Mutational review of a nanobody designed against HesB

The target is the Fe-S cluster assembly protein HesB from Streptosporangiaceae, possibly a single domain of it: MLTLTDNAVAAIRDLMVGEDVPADAGLRIAPKEDQAGTLEVSLASTPFEGDQVVEKEDVRVFVAQDAVQVLDDKSLDAQPGTPGHPTFRLNRRA

The starting nanobody, numbered sequentially and not by an antibody scheme, is: QVQLQESGGGLVQPGGSLRLSCAASGTGAGSRSAGWYRQAPGKERELVASIARLGLVQYAESVEGRFTISRDNVKNTLYLQMNSLKPEDTAMYYCRDLDTGSWGQGTQVTVSS

A model of the two together, with the target as the first chain:
């Protein structure tokens, strides 16, 4: 199952506050249509049917069903980017 | 329409570095999903690195740890920093807007002693 670093939790929390979203909202990760091997990331107010829900502290990440296996051995990390634009990265877990 | 223009390619020795740029212009230029692809002679075009709209970056295994994708949302420019270059990295490098599918014209990178 995908894990979240403390940096990722902080970055997601900041995105949620800036967007004034519902309490059940989360960051959704799914395969990008027509772009094999790439993932798209969006904010979703609720998980889609079949999504894996990963929760840490007060943040949620929704993993689309067809991305679950790809992310199973990964950790989601983040770094500060340009203000308001964090950079997220997937690292393989040891 | 979005127009993409690559620059920064050239001839470099093994172990060297290059920084590719991709300037986006036209209506709708801004934060979006984008990526770098490359094509070596006789091979299919392959994804090298991508960055999603909310900033998720991904890399091909062959370049991970050596290449860094980034972007400047003010200048609407996508970058690829290529370090520790190898002869195997020799290819035409293309920038792509992943939301529209548009391609740039490409910039040649040649790594040779």
């Amino acid at each position: 199952m995908l894990t979240l670093t403390d940096n990722a939790v902080a970055a997601i929390r900041d995105l949620m506050v800036g967007e004034d979203v519902p309490a059940d909202a989360g960051l959704r990760i799914a395969p990008k249509e027509d772009q094999a091997g790439t993932l798209e990331v969006s904010l979703a107010s609720t998980p889609f049917e079949g999504d894996q829900v990963v929760e840490k502290e007060d943040v949620r990440v929704f993993v689309a069903q067809d991305a679950v296996q790809v992310l199973d051995d990964k950790s989601l990390d983040a770094q500060p980017g340009t203000p308001g634009h964090p950079t997220f990265r997937l690292n393989r877990r040891a | 329409q979005v127009q993409l223009q690559e620059s920064g390619g050239g001839l470099v020795q093994p172990g060297g570095s290059l920084r590719l740029s991709c300037a986006a212009s036209g209506t709708g230029a801004g934060s979006r999903s984008a990526g770098w692809y490359r094509q070596a002679p006789g091979k299919e075009r392959e994804l090298v690195a991508s960055i999603a709209r909310l900033g998720l970056v991904q890399y091909a295994e062959s370049v991970e740890g050596r290449f860094t994708i980034s972007r400047d949302n003010v200048k609407n420019t996508l970058y690829l920093q290529m370090n520790s270059l190898k002869p195997e990295d020799t290819a035409m490098y293309y920038c792509r807007d992943l939301d529209t599918g548009s391609w740039g014209q490409g910039t040649q990178v040649t790594v040779s002693s």

Every structure and effect on binding described here is computed, so each is a plausible guess and not a measurement.

The first variant carries L54Y in the binder's CDR2, and the change seems to help predicted binding. Leu54 lies against Val41, Ser42 and Leu43 on a strand of the target. Tyr54 keeps those contacts and also reaches the target's Leu15, on a helix. The larger aromatic side chain probably covers more of this mostly hydrophobic patch. This variant becomes the current lead.

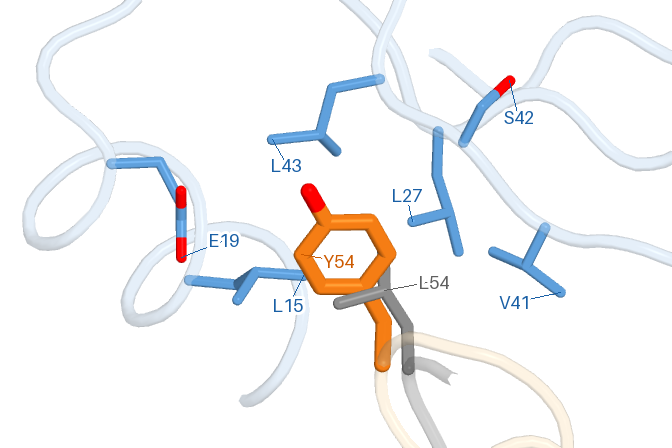
L54Y, with the old side chain in gray, the new one in orange, and target residues Leu15, Glu19, Leu27, Val41, Ser42 and Leu43 in blue. Throughout, dashed lines are the polar contacts of just the one model drawn; some don't hold up in repeat predictions, and the text doesn't count them.

Once T100S is made in CDR3, the predicted interaction stays about as it is in the current lead. Neither threonine nor serine makes a lasting contact with the target here, so removing a methyl group plausibly costs little. Elsewhere, the binder's Ser33 loses its contact with the target's Lys32, with no evident penalty. The lead keeps Thr100.

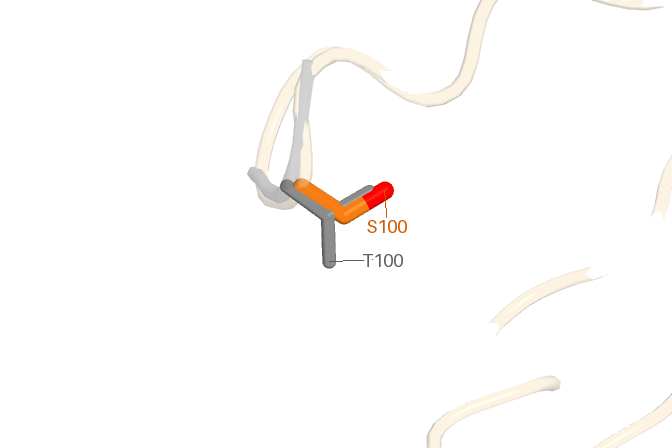
T100S, with no target residue near enough to be drawn.

Think of L56Y, in CDR2, as a large downgrade to predicted binding. Leu56 sits among the target's Leu39, Val41, Phe88, Arg89 and Leu90, a largely nonpolar group of strand residues. With tyrosine there, the binder can no longer be placed reliably on the target. A likely reason is that the site fits leucine closely and cannot take a rigid ring with a polar tip. The mutation is dropped.

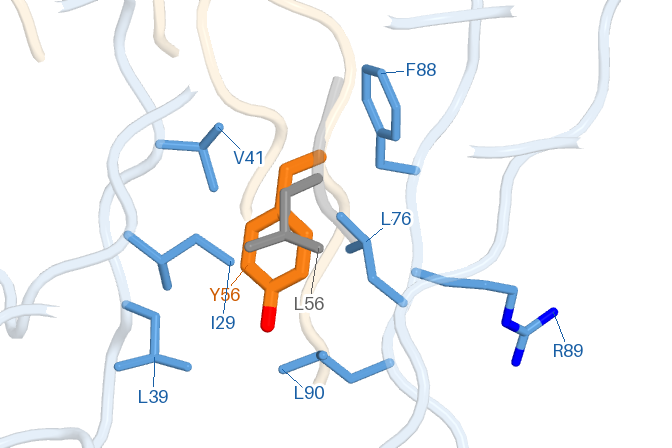
L56Y among target residues Ile29, Leu39, Val41, Leu76, Phe88, Arg89 and Leu90.

With V57L in place in CDR2, modelled binding is about the same as for the current lead. Val57 touches the target's Thr87 and Arg89 and shares a main-chain hydrogen bond with its Phe88. Leu57 keeps that bond and Thr87 but gives up Arg89. Other contacts shift in both directions: the binder's Tyr37 gains a hydrogen bond to the target's Thr38, for example, while the binder's Leu56 loses the target's Leu39. These exchanges appear to cancel, and Val57 stays.

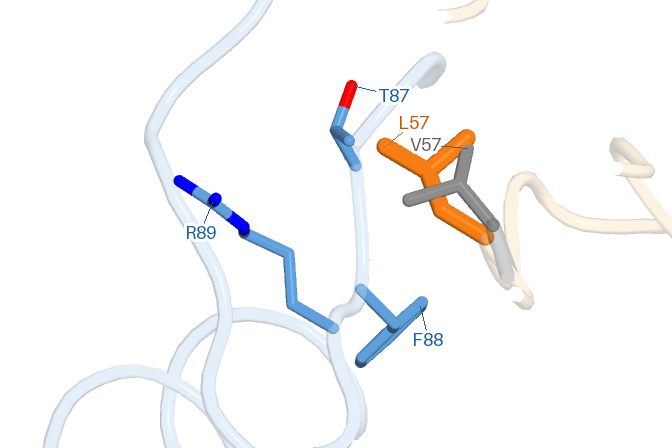
V57L beside target residues Thr87, Phe88 and Arg89.

The Y54K variant is compared with the current lead, and its predicted binding is far worse. Tyr54 covers the target's Leu15, Val41, Ser42 and Leu43, whereas the lysine variant yields no dependable complex to inspect. Both leucine and tyrosine are accommodated here, which suggests that the trouble lies in bringing a charge onto a hydrophobic surface. Tyr54 is retained.

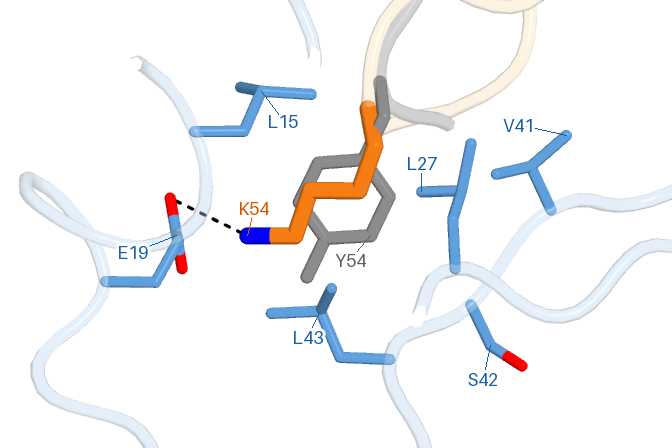
Y54K with target residues Leu15, Glu19, Leu27, Val41, Ser42 and Leu43.

The combined S31R, Y54F and L98D changes seem to leave predicted binding much as it is. Phe54 touches the same target residues as Tyr54, suggesting that the ring matters more than the hydroxyl. In CDR1, where Ser31 has no regular partner, Arg31 forms a salt bridge with the target's Glu19 and a hydrogen bond to the backbone of its Gly84. In CDR3, Asp98 keeps the contact that Leu98 makes with the target's Lys32 but loses Gln35. The binder's Arg96 also loses its hydrogen bond to that glutamine, and its Asp99 loses a salt bridge to that lysine. Gains in CDR1 may offset losses in CDR3, but the effects cannot be separated. None of these mutations is adopted.

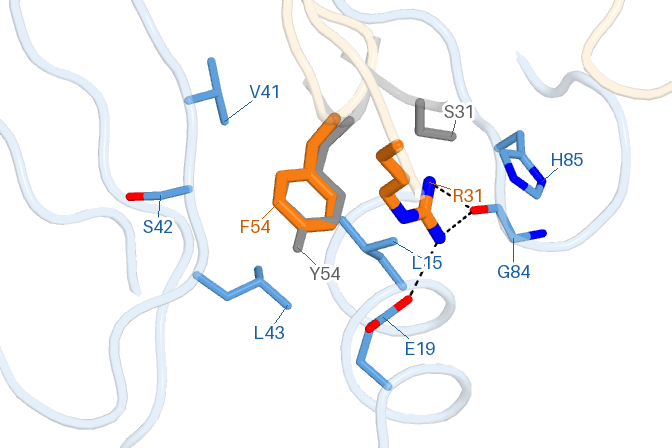
Y54F and S31R with target residues including Leu15, Glu19, Val41, Leu43 and Gly84.

Once S33V, G55V and R96P are made, one in each CDR, the predicted interaction is severely undermined. In the current lead, Ser33 touches the target's Lys32, Gly55 pairs with the backbone of its Phe88, and Arg96 hydrogen-bonds to its Gln35. The variant has no trustworthy placement. Valine may crowd the backbone pairing that glycine allows, and proline both removes the arginine's bonding groups and constrains the main chain. Any of the mutations could be responsible, and all are discarded.

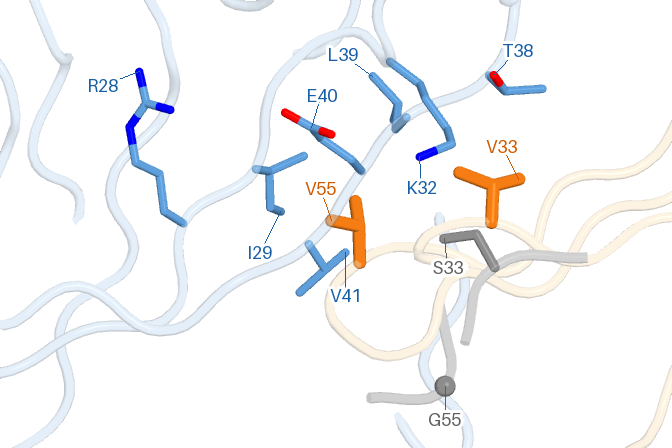
G55V and S33V, laid onto the earlier design's pose, with target residues including Ile29, Lys32, Thr38, Leu39 and Val41.

Taken together, G55L, Q58R and Y59F in CDR2 amount to a major downgrade in expected binding. The lead uses Gly55 to pair with the target's Phe88, and Gln58 to hydrogen-bond to the target's backbone at Gly37 and Leu39, while Tyr59 has no consistent contact. The variant's binding geometry is too uncertain to read. Replacing Gly55 again accompanies a large loss, but arginine could equally be too long to reproduce the glutamine's bonds. The lead is unchanged.

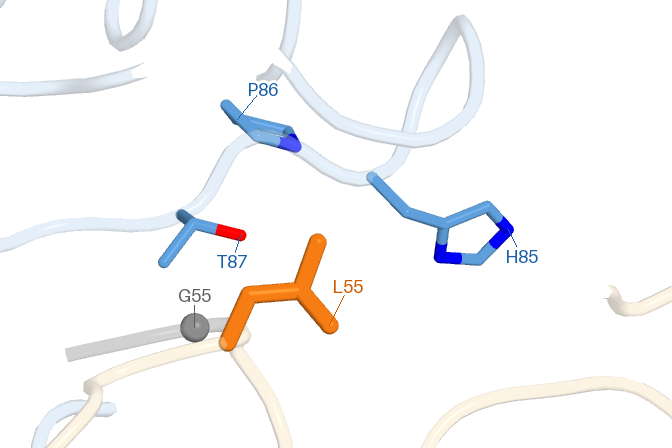
G55L near target residues His85, Pro86 and Thr87.

With L56V in place, binding is predicted to be far weaker than for the current lead. The leucine's contacts with the target's Leu39, Val41, Phe88, Arg89 and Leu90 give way to a complex with no settled arrangement. Valine is still hydrophobic, but it is shorter and branches closer to the backbone, so it may leave the site underfilled. Alongside L56Y, this points to a requirement for shape as well as nonpolar character. Leu56 stays.

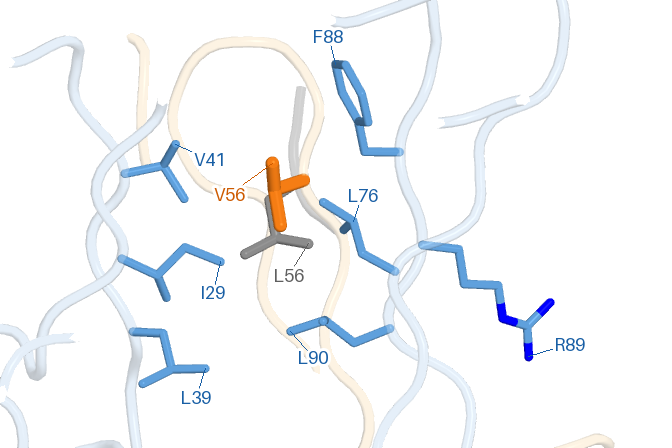
L56V among target residues Ile29, Leu39, Val41, Leu76, Phe88, Arg89 and Leu90.

The variant with S31L, V57Y and T100S is weighed against the current lead, and its computed binding is better. Tyr57, like Val57, lies against the target's Thr87 and Arg89 and pairs with the backbone of its Phe88. Binder positions 31 and 100 have no stable contacts before or after. The gains appear elsewhere: the binder's framework residue Tyr37 meets the target's Gln35 and hydrogen-bonds to its Thr38, and the binder's Arg96 forms a salt bridge with the target's Asp34. Meanwhile, binder residues Ser33, Leu47 and Leu56 lose touch with the target's Lys32, Thr38 and Leu39, respectively.

Tyrosine's broader surface is a plausible contributor, and T100S alone looks neutral, but no variant isolates V57Y or S31L. Many of the same shifts accompany the neutral V57L, so the contacts explain the gain only in part. All three mutations pass into the new lead.

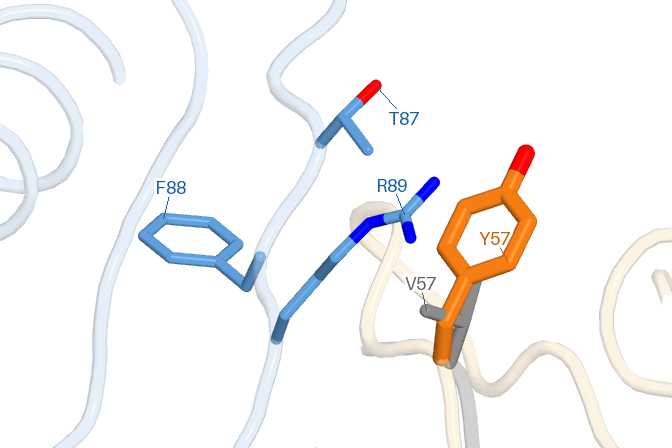
V57Y beside target residues Thr87, Phe88 and Arg89.

The L98N change in CDR3 appears to help modelled binding. In the current lead, Leu98 engages the target only through a backbone hydrogen bond with Lys32. Asn98 keeps that bond and also rests against the lysine. A small, neutral amide may suit this polar target loop better than leucine does. The binder's Arg96 now sits close to the same lysine, a potentially repulsive pairing that is evidently not enough to cancel the gain. This variant becomes the current lead.

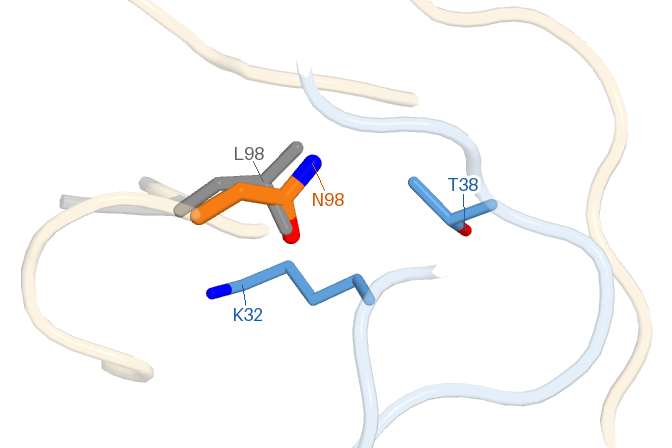
L98N with target residues Lys32 and Thr38.

Once Y54L, Y57L and N98F are made, the expected interaction is greatly weakened. The lead has Tyr54 on the target's Leu15 and Val41 to Leu43, Tyr57 on its Thr87, and Asn98 on its Lys32. No reliable complex emerges for the variant. It reverses the favorable L54Y, removes the ring at position 57 and puts a bulky nonpolar group beside a charged loop, so several costs may add up. The mutations are not kept.

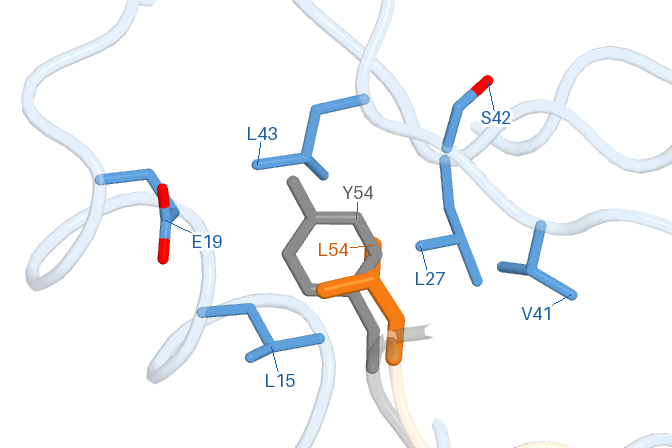
Y54L with target residues Leu15, Glu19, Leu27, Val41, Ser42 and Leu43.

Think of Y54L, Y57V and N98L, which restore the starting residues at these positions, as a steep downgrade to predicted binding. Leu54 no longer reaches the target's Leu15, Val57 keeps the tyrosine's contacts with its Thr87 and Phe88, and Leu98 touches its Lys32 and Gln35 without the backbone hydrogen bond. The binder also loses the hydrogen bond from Tyr37 to the target's Thr38 and a salt bridge from Glu61 to the target's Arg92. Contacts regained by the binder's Leu56 and Asp99 do not compensate. This supports Tyr54, Tyr57 and Asn98 as a group, without showing each one's share, and all remain in the lead.

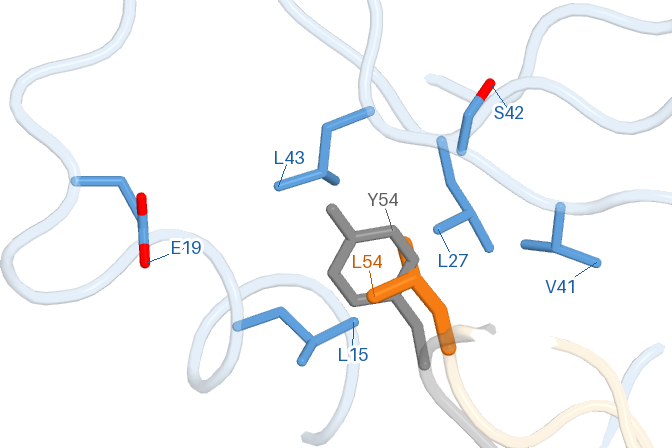
Y54L shown against target residues Leu15, Glu19, Leu27 and Val41 to Leu43.

With Y57L, Q58N and N98R in place, computed binding is much weaker than for the current lead. The binder cannot be positioned with any certainty, so only the old contacts offer clues. Asparagine is a methylene shorter than Gln58 and may fall short of the target's backbone at Gly37 and Leu39. Arg98 would add positive charge where the target's Lys32 and the binder's Arg96 are already close, and Leu57 removes the ring lying on the target's Thr87. The cause remains unresolved, and the variant is set aside.

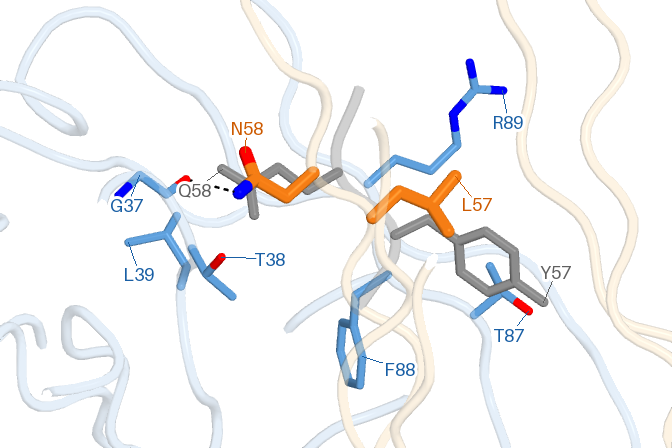
Y57L and Q58N with target residues Gly37 to Leu39 and Thr87 to Arg89.

The L56M variant is set against the current lead, and its binding is predicted to be far worse. Leu56 touches the target's Val41, Phe88 and Leu90, and Met56 keeps these while adding Ile29 and Leu39. The contacts alone do not explain the loss. Methionine's longer, more flexible chain may be costly to hold in place or may fit less snugly, which would agree with the shape preference suggested by tyrosine and valine. Leu56 is kept.

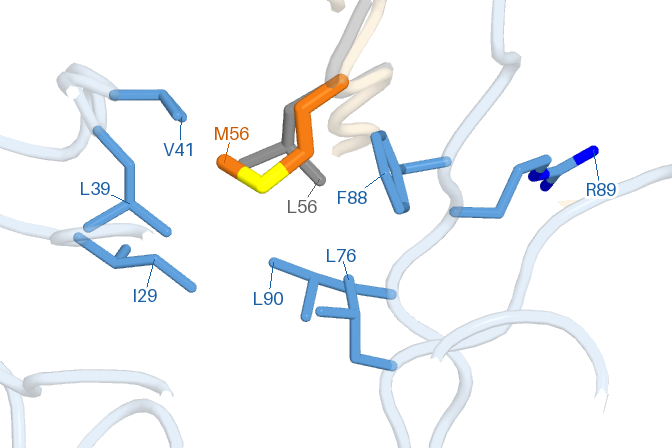
L56M among target residues Ile29, Leu39, Val41, Leu76, Phe88, Arg89 and Leu90.

The A52L change in CDR2 seems to hurt predicted binding badly. Ala52 touches the target's Val41, and Leu52 reaches its Leu39 as well. However, the binder's Leu56 now loses the target's Leu90 and meets Arg89 instead. The added bulk may push that sensitive leucine out of its preferred seat. The lead keeps Ala52.

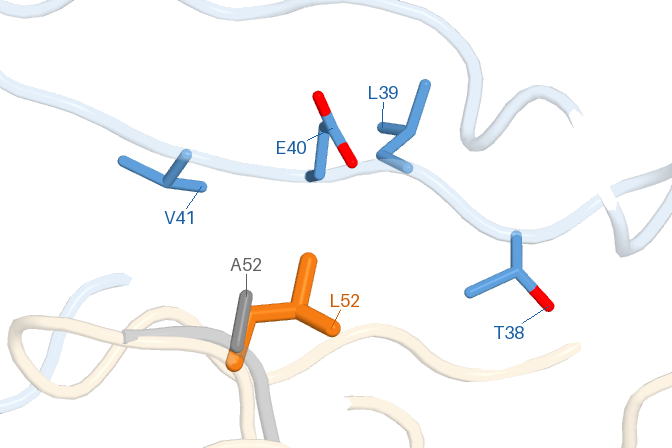
A52L beside target residues Thr38, Leu39, Glu40 and Val41.

The best design overall carries S31L, L54Y, V57Y, L98N and T100S. It is predicted to bind far better than the starting nanobody, and its interface is modelled with confidence.

Its sequence is: QVQLQESGGGLVQPGGSLRLSCAASGTGAGLRSAGWYRQAPGKERELVASIARYGLYQYAESVEGRFTISRDNVKNTLYLQMNSLKPEDTAMYYCRDNDSGSWGQGTQVTVSS

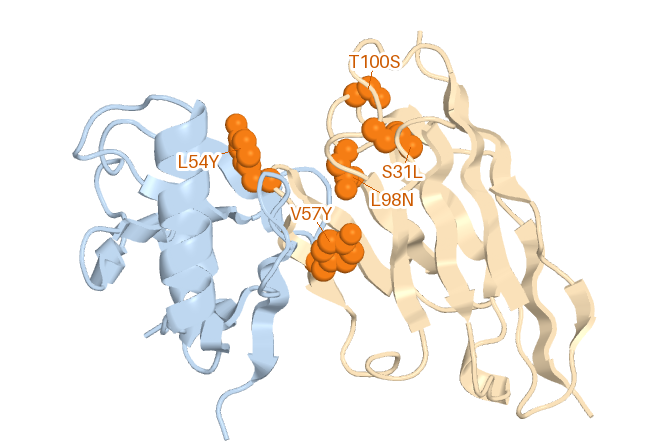
The whole final complex, with the target in pale blue, the binder in pale orange and the side chains that differ from the start as orange spheres.

The predictions favor a binder whose CDR2 carries the interface, pairing with the target's backbone at Phe88 and covering the neighboring hydrophobic surface. They prefer an aromatic ring at binder position 54, large enough to reach the target's Leu15, together with a small alanine at 52 and leucine specifically at 56. Position 57 bonds through its backbone and accepts several side chains, with tyrosine in the best design. Gly55 and Gln58 are worth preserving for their hydrogen bonds to the target's main chain, although the evidence for both comes from combined mutations.

Around the target's loop from Lys32 to Thr38, the predictions lean toward polar partners: asparagine at binder position 98, Arg96 opposite the target's Asp34, and Tyr37 bonded to its Thr38. The binder's framework also contributes Trp103 against the target's Gln35 and Glu61 opposite its Arg92, while binder positions 31 and 100 appear permissive. The predictions argue against lysine at 54, added bulk at 52, and tyrosine, valine or methionine at 56, even where the replacement touches more of the target.